The target is a DUF190 domain-containing protein from Actinomycetes.

Target sequence: MKLSGPARRLSIFIGESDQHHHEPLYHEIVRRARNAGLAGASVFRGIEGYGASSHIHTTRILSLSEDLPLVVIIVDTEAKIEAFLPQLDELIGEGLVIIDDVEVIKYVGRKPEPGSEPGPEGDDAAAHRRHRWGRS

Starting binder: MKLLREVVKKVKKPKGEFYDVNMMEFEVPEEEFFKEVRKLREKYSSENTESFVFPLGVDKENKVTFIFLVLRKQ

Co-folded model of the target and the binder:
């Protein structure tokens, strides 16, 4: 599978200890992304979080200052990202999901089924873009 | 340190409460990463604010890309 040029990036912020049916939520998101044929999903652990917010109560993201969050990043075409959103709505009752535009320089992935295509080096393993967005 | 992108949103919770979200993505030389993160945390340290740091990787030129996420209850 090849992906290059304009694309969409999902950034899914969840708690490390969030669960879906007794399994880690981040794992279920990655599993569903793979089953949906998305180009890839990467999980990044936050290393520091601060809240000066002893006065903030009740949301999981705002209350995660002591339990560092994870971000699951998924990059694919607009069509595939939009088709995946209903599954996120089912999985994530409360949370933060951000979509922004990226430009993929190069991605050549492997299929998970027999007859795989080669996955040469130089693929865009994580969603990242330099110089793509200005402030809005 | 270089700002690569910024997404600013106002998010409404089901019960009508609002939160400001500022998701910033930066690139910085590896040796300056923790110093610049400290500066960001001080800059965005205010009441009803939480901030988070997510390193995304280090490139061939030893530059760290990371997300700095700021949430603020209104």
């Amino acid at each position: 599978m090849k992906l290059s040029g304009p694309a969409r990036r999902l950034s899914i912020f969840i708690g490390e200890s969030d669960q879906h049916h007794h399994e880690p939520l981040y794992h279920e998101i990655v599993r569903r992304a793979r089953n949906a044929g998305l180009a890839g999903a990467s999980v990044f652990r936050g290393i520091e979080g601060y809240g000066a917010s002893s006065h903030i109560h009740t949301t999981r993201i705002l209350s995660l200052s002591e339990d560092l969050p994870l971000v699951v990043i998924i990059v694919d075409t607009e069509a595939k990202i939009e088709a995946f959103l209903p599954q996120l709505d089912e999985l994530i009752g409360e949370g933060l999901v951000i979509i922004d535009d990226v430009e993929v320089i190069k991605y050549v992935g492997r299929k998970p089924e027999p007859g795989s295509e080669p996955g040469p080096e130089g693929d865009d393993a994580a969603a990242h873009r330099r110089h793509r967005w200005g402030r809005s | 340190m270089k700002l690569l992108r910024e997404v600013v949103k106002k998010v409404k919770k089901p019960k009508g409460e609002f939160y400001d979200v500022n998701m910033m993505e930066f690139e910085v030389p590896e040796e300056e990463f923790f110093k610049e993160v400290r500066k960001l945390r001080e800059k965005y340290s205010s009441e009803n604010t939480e901030s988070f740091v997510f390193p995304l990787g280090v490139d061939k030129e030893n530059k760290v890309t990371f997300i700095f996420l700021v949430l603020r209850k209104q």

All structures and binding effects described here are predicted by computation, and none comes from a measurement.

Trial 1. Is it true that L4→F + E50→K would leave binding unaffected? In the binder, L4 on strand 1 makes no lasting contact with the target, while E50 on strand 3 hydrogen-bonds to the backbone of target L62.

Prediction: No, binding drops. Neither new side chain engages the target, and the binder settles differently. Losing glutamate's hydrogen-bond acceptor is a plausible cause, though the changes are not tested separately.

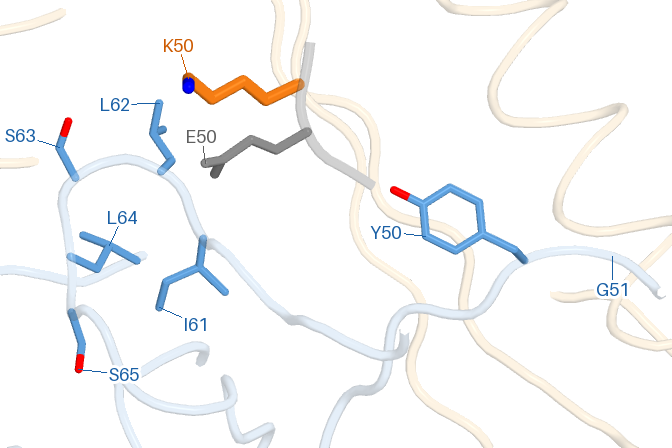
Binder E50→K near target I61 and L62, with the old side chain in gray, the new one in orange and target residues in blue. Throughout, dashed lines are the polar contacts of just the one model drawn; a bond that most other predictions lack is treated as absent in the text.

Trial 2. Which direction does binding move with V21→Q + E50→K? Binder V21, on strand 2, rests against target L96, and E50 bonds to the target's L62 backbone.

Prediction: Sharply downward, with no reliable placement of the binder. Both trials with K50 lose ground, and the steeper fall here suggests that polar glutamine is also a poor neighbor for the target's leucine.

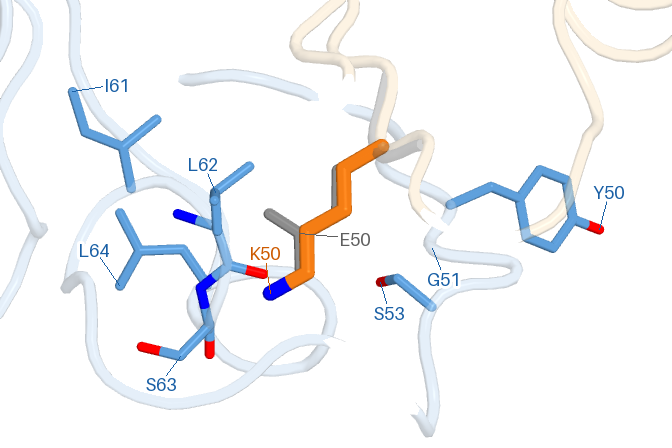
E50→K overlaid on the earlier design's pose, near target Y50, I61 and L62.

Trial 3. A quick check on R5→Y: gain, loss, or wash? Binder R5, on strand 1, forms a salt bridge with target D100 and a hydrogen bond to the D101 backbone, despite lying near the target's positive R9.

Prediction: Loss. The binder moves, and tyrosine leans on and hydrogen-bonds to target D100, but the salt bridge and backbone bond are gone. A neutral ring seems a poor replacement for a positive charge here.

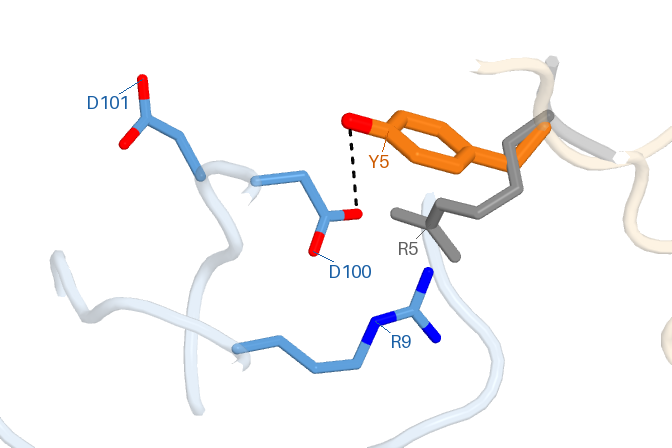
R5→Y beside target R9, D100 and D101, with the old binder superimposed on the new pose.

Trial 4. Should S46→L + L56→R be considered a downgrade from the incumbent, the best design so far? Binder S46 lies in a loop with no regular target contact, while L56 on strand 3 nestles against target F44 and I73.

Prediction: Yes, a severe downgrade, leaving no dependable model of the complex. Forcing charged arginine against a hydrophobic patch is the likelier problem, although the loop change may contribute.

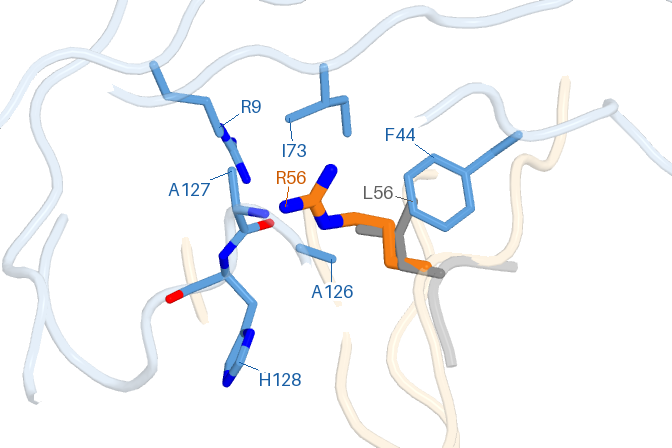
L56→R overlaid on the earlier design's pose, near target R9, F44 and I73.

Trial 5. Before R5→K + P14→S goes on the order sheet, does it hurt binding? Binder R5 holds target D100 and the D101 backbone, and P14 sits in a loop without a persistent target contact.

Prediction: No, it helps, and this variant becomes the incumbent. Lysine preserves arginine's interactions, while S14 has no firm partner in this model. The binder adjusts, bringing its F52 against target L62 but separating its V7 from target I98 and its L56 from target I73. Position 5 apparently accepts either positive residue, but the contacts do not reveal which change brings the gain.

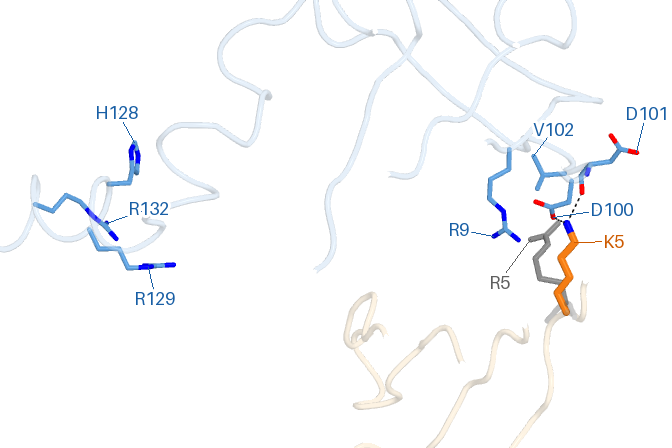
R5→K with target R9, D100, D101 and V102.

Trial 6. Would K13→T + F54→W leave binding unaffected? Binder K13, on strand 1, hydrogen-bonds to the backbone of target I61. Binder F54, on strand 3, sits among target F13, G46, P69, L70 and V71.

Prediction: No, binding drops steeply. Threonine loses the hydrogen bond. Tryptophan keeps phenylalanine's neighbors, reaches target F44 and R45, and bonds to the P69 backbone, but the binder is displaced. The larger ring may fit badly despite touching more, or the lost lysine may matter.

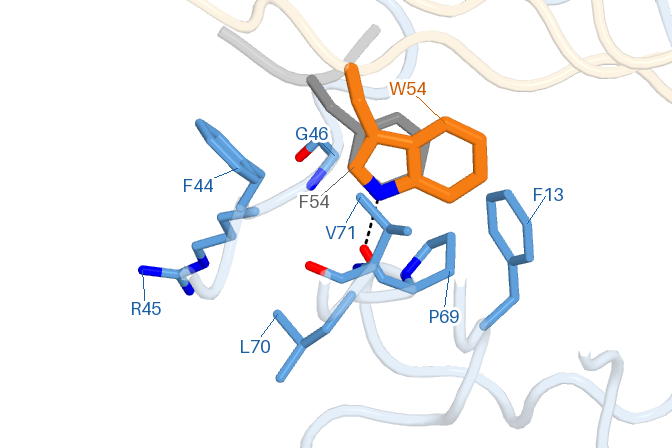
F54→W among target F13, F44, R45, G46, P69, L70 and V71.

Trial 7. Which way does binding move with K9→R + E25→D? Binder K9, on strand 1, only grazes target I98 and I99, while E25 on strand 2 forms a salt bridge with target R9.

Prediction: Upward, and both changes join the incumbent. The binder's new R9 lies against target I98 and hydrogen-bonds to the I99 backbone, while the shorter D25 preserves the salt bridge. Elsewhere, binder F34 meets target Y50 and binder F52 leaves target L62. Arginine's broad, hydrogen-bonding tip plausibly helps, though its share cannot be isolated.

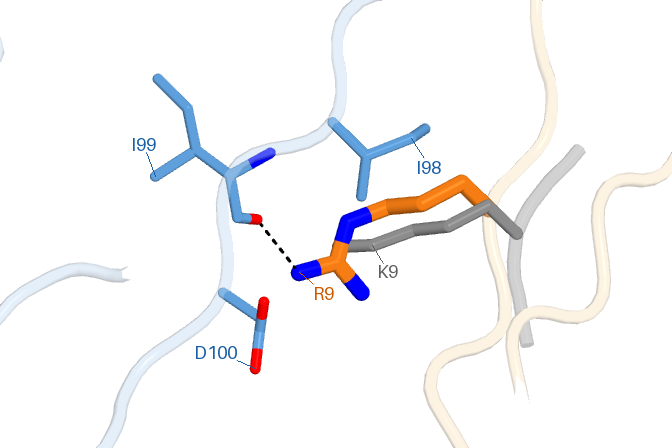
K9→R alongside target I98, I99 and D100.

Trial 8. Is F33→Y + E50→F a gain, a loss, or a wash? Binder F33, on the helix, touches target I47. In the incumbent, E50 lies against target R60 and I61 and bonds to the backbone of I61 and L62.

Prediction: Loss. Y33 still touches target I47, but F50 meets only target G51, and the repositioned binder loses its R9 contact with target I98. Phenylalanine, like lysine earlier, cannot accept hydrogen bonds through its side chain, making position 50 the stronger suspect.

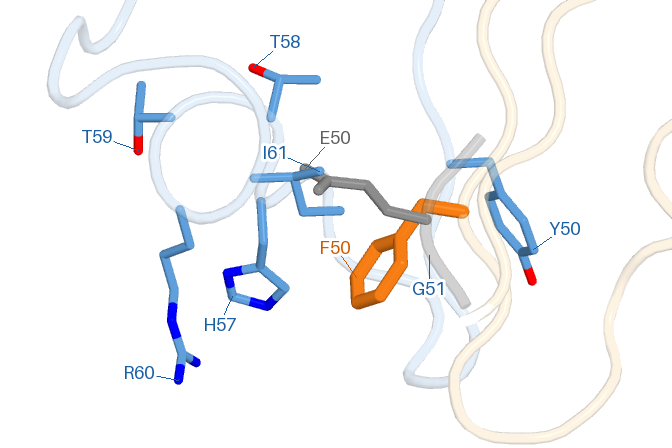
E50→F near target Y50, G51, R60 and I61.

Trial 9. Does L69→A + K73→D count as a downgrade? Both are on the binder's strand 4, where L69 contacts target F13 and L96, and K73 rests on target I61.

Prediction: Yes, a downgrade. Alanine reaches only target F13, and aspartate leaves the interface. The binder rearranges, with its L71 meeting target L96 and its R41 pairing with target E48, but these contacts apparently do not make up for the two shortened side chains.

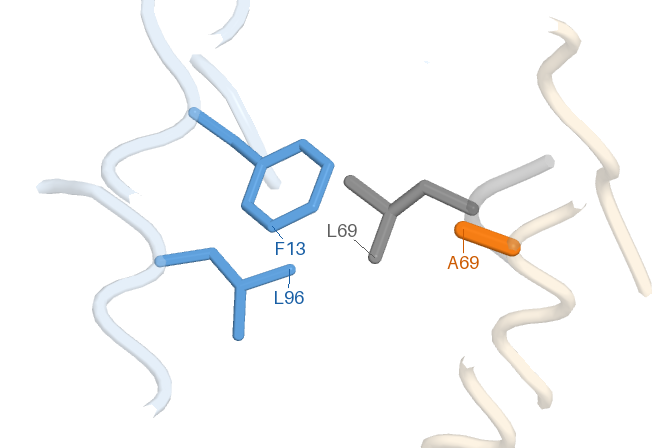
L69→A opposite target F13 and L96.

Trial 10. Before ordering K5→P + E47→R, should we expect it to hurt binding? Binder K5 engages target D100 and the D101 backbone, while E47, in a loop, just brushes target T59.

Prediction: Yes, binding suffers badly. Neither new residue holds the target, and binder V7 and R9 also lose their grip on target I98 through D100. Proline removes the charge and suits β-strands poorly, so it may unsettle this whole stretch, though R47 could add to the damage.

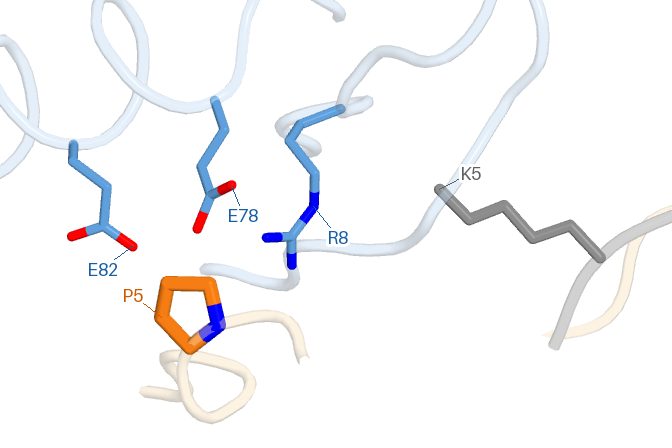
K5→P near target R8, E78 and E82, with the old binder superimposed on the new pose.

Trial 11. Is it true that F54→M would leave binding as it is? Binder F54 occupies the pocket formed by target F13, G46, P69, L70 and V71.

Prediction: No, binding falls a long way. Methionine retains these neighbors except L70, but the binder shifts, parting its R9 from target I98 and its F34 from target Y50. This lone change suggests that hydrophobicity is not enough, and that the pocket favors phenylalanine's flat, rigid shape.

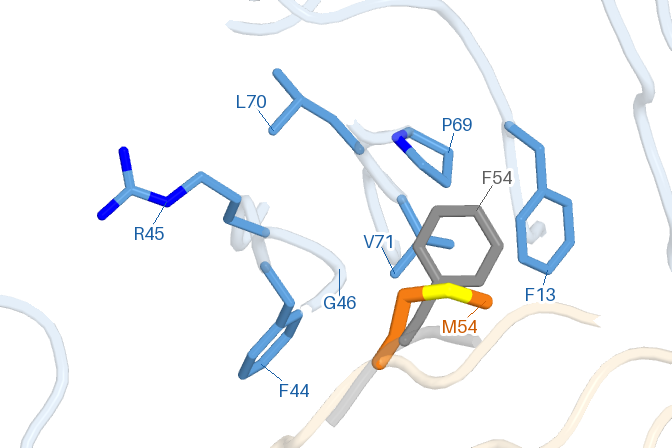
F54→M among target F13, G46, P69, L70 and V71.

Trial 12. Where does binding go with F54→L + L56→I? Binder F54 fills the pocket beside target F13 and V71, and nearby L56 touches target F44.

Prediction: Far downward, and the binder finds no convincing position. Both replacements remain hydrophobic, which again points to shape. Leucine probably fails to fill the ring's space, while isoleucine's own effect is unknown.

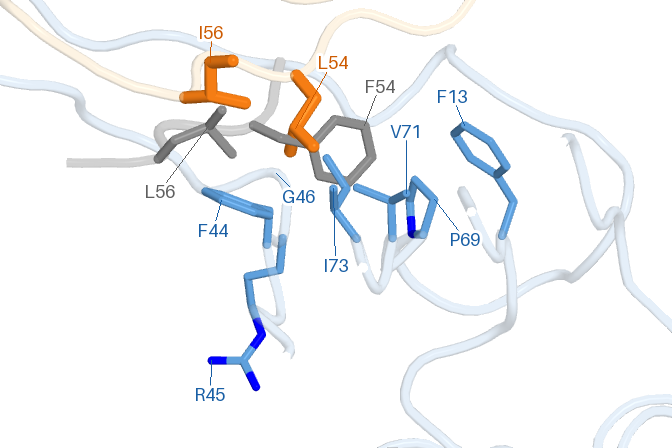
F54→L + L56→I near target F13, F44, P69, V71 and I73.

Trial 13. A quick check on D25→V + L69→M: gain, loss, or wash? Binder D25 pairs with target R9, and binder L69 sits against target F13 and L96.

Prediction: A heavy loss, with no trustworthy bound arrangement. Valine cannot form the salt bridge that both glutamate and aspartate supply, and flexible methionine may fit less snugly than leucine. Either could be responsible.

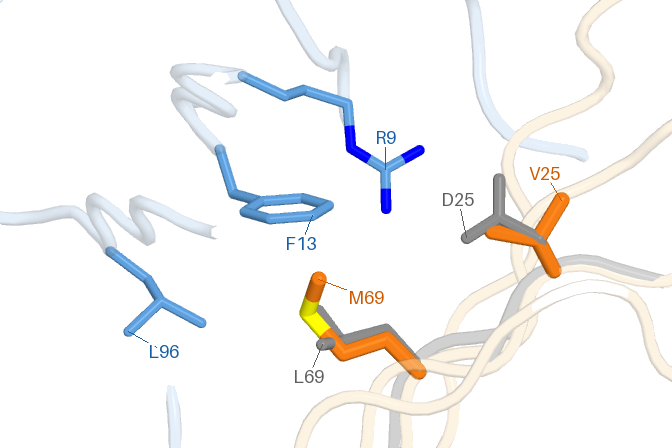
D25→V + L69→M overlaid on the earlier design's pose, with target R9, F13 and L96.

Trial 14. Would K5→E + L56→N be a step down from the incumbent? Binder K5 forms a salt bridge with target D100, and binder L56 leans on target F44.

Prediction: Yes, a long step down, and the complex cannot be modelled with confidence. Glutamate would face the like charge of target D100, while asparagine would offer a polar amide to an aromatic surface. Both look unfavorable, and their effects cannot be separated.

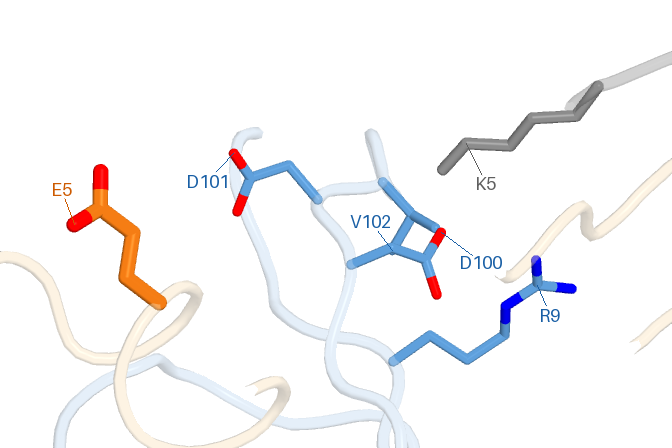
K5→E overlaid on the earlier design's pose, beside target R9, D100 and D101.

Trial 15. Before F54→Q + I67→L is ordered, does it harm binding? Binder F54 sits in the pocket by target F13 and V71, while I67 on strand 4 only skims target R9 and I73.

Prediction: Yes, binding suffers greatly, and no credible docking emerges. Polar glutamine in a hydrophobic pocket is a likelier cause than the conservative swap at 67, in keeping with the earlier replacements of F54.

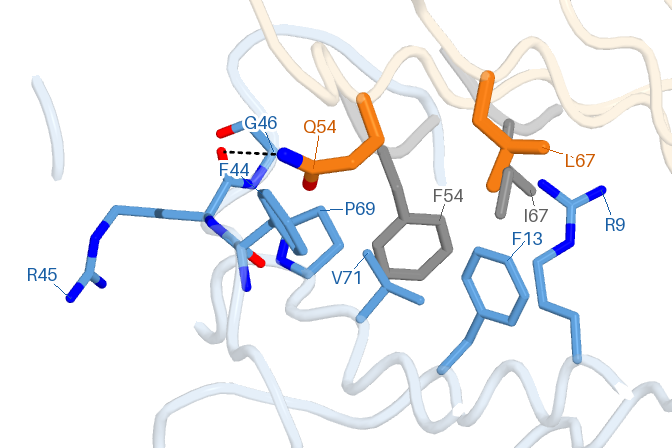
F54→Q + I67→L near target R9, F13, F44, P69 and V71.

Trial 16. Is it true that E47→P would leave binding unaffected? Binder E47 lies in a loop, in faint contact with target T59.

Prediction: Yes, it is essentially unaffected, and the incumbent stays. Proline lets go of target T59, while binder V53 gains contact with target I47. The glutamate seems to contribute little, and this loop apparently accommodates proline.

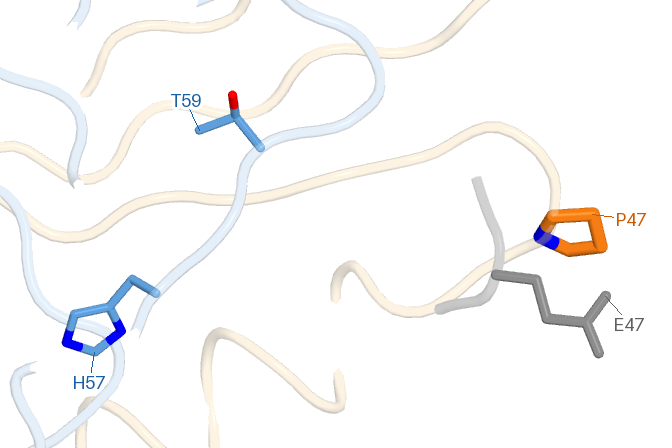
E47→P near target H57 and T59.

Trial 17. Which direction does binding move with K15→N? Binder K15 sits in the loop after strand 1 and has no sustained contact with the target.

Prediction: Upward, making this variant the incumbent. Asparagine has no regular target partner either, so the contacts do not explain the gain. An effect on the loop's shape or charge is possible.

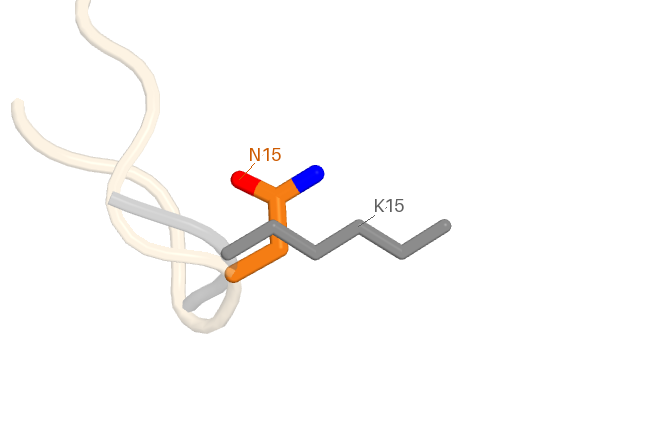
K15→N with the old binder superimposed on the new pose and no target residue near enough to draw.

Trial 18. Is L69→F a gain, a loss, or a wash? Binder L69, on strand 4, lies against target F13 and L96.

Prediction: A large loss. Phenylalanine touches the same residues, but the binder moves, breaking its E50 bond to the target's L62 backbone and its L71 contact with target I61. The ring may be too bulky. Since the alanine and methionine variants also lose ground, leucine appears to have a suitable size and shape.

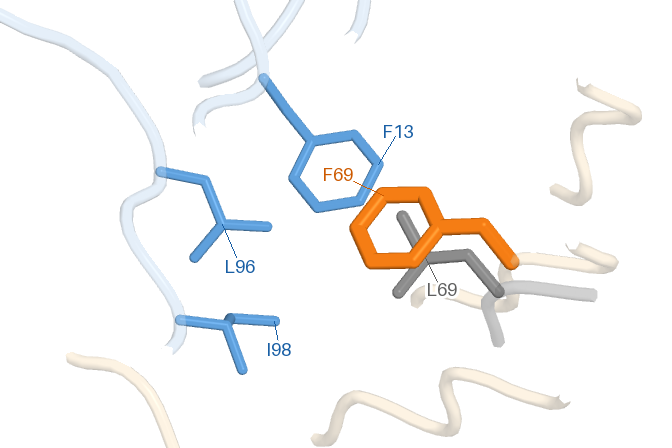
L69→F against target F13, L96 and I98.

The best design overall comes from trial 17 and carries R5→K + K9→R + P14→S + K15→N + E25→D. It is predicted to bind far better than the starting design, and its interface is modelled with confidence.

Final binder: MKLLKEVVRKVKKSNGEFYDVNMMDFEVPEEEFFKEVRKLREKYSSENTESFVFPLGVDKENKVTFIFLVLRKQ

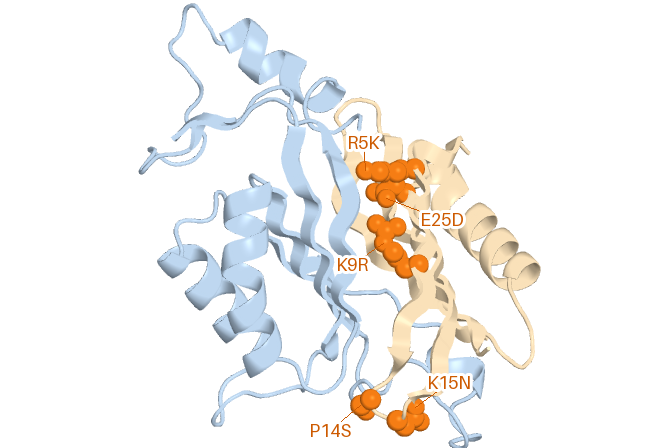
The whole final complex, with the target in pale blue, the binder in pale orange and the side chains that differ from the start as orange spheres.

For this target, the predictions favor a closely fitted hydrophobic center. Binder position 54 wants phenylalanine in the pocket around target F13, P69 and V71, and position 69 wants leucine against target F13 and L96. Lone substitutions support both preferences. Binder V21 against target L96 and L56 against target F44 also look worth keeping, though that evidence comes from paired changes. Binder V53, which pairs backbone to backbone with target I47, and M23, which rests on target F13 and I98, are untested parts of the same interface.

Around this center, the predictions favor matched polar groups: a positive residue at binder position 5 for target D100, arginine at 9 for target I98 and the I99 backbone, an acid at 25 for target R9, and glutamate at 50 for target R60 and the I61 and L62 backbone. The binder's loops appear more tolerant, accepting proline at 47 and favoring asparagine at 15, while S14 hydrogen-bonds to target E94 in the final model.

The predictions argue against resizing the side chains at binder positions 54 and 69, putting polar groups on the hydrophobic patches, and removing or reversing the charges at 5, 25 and 50. Extra contacts alone do not ensure better predicted binding, especially when the rest of the binder moves to make room for them.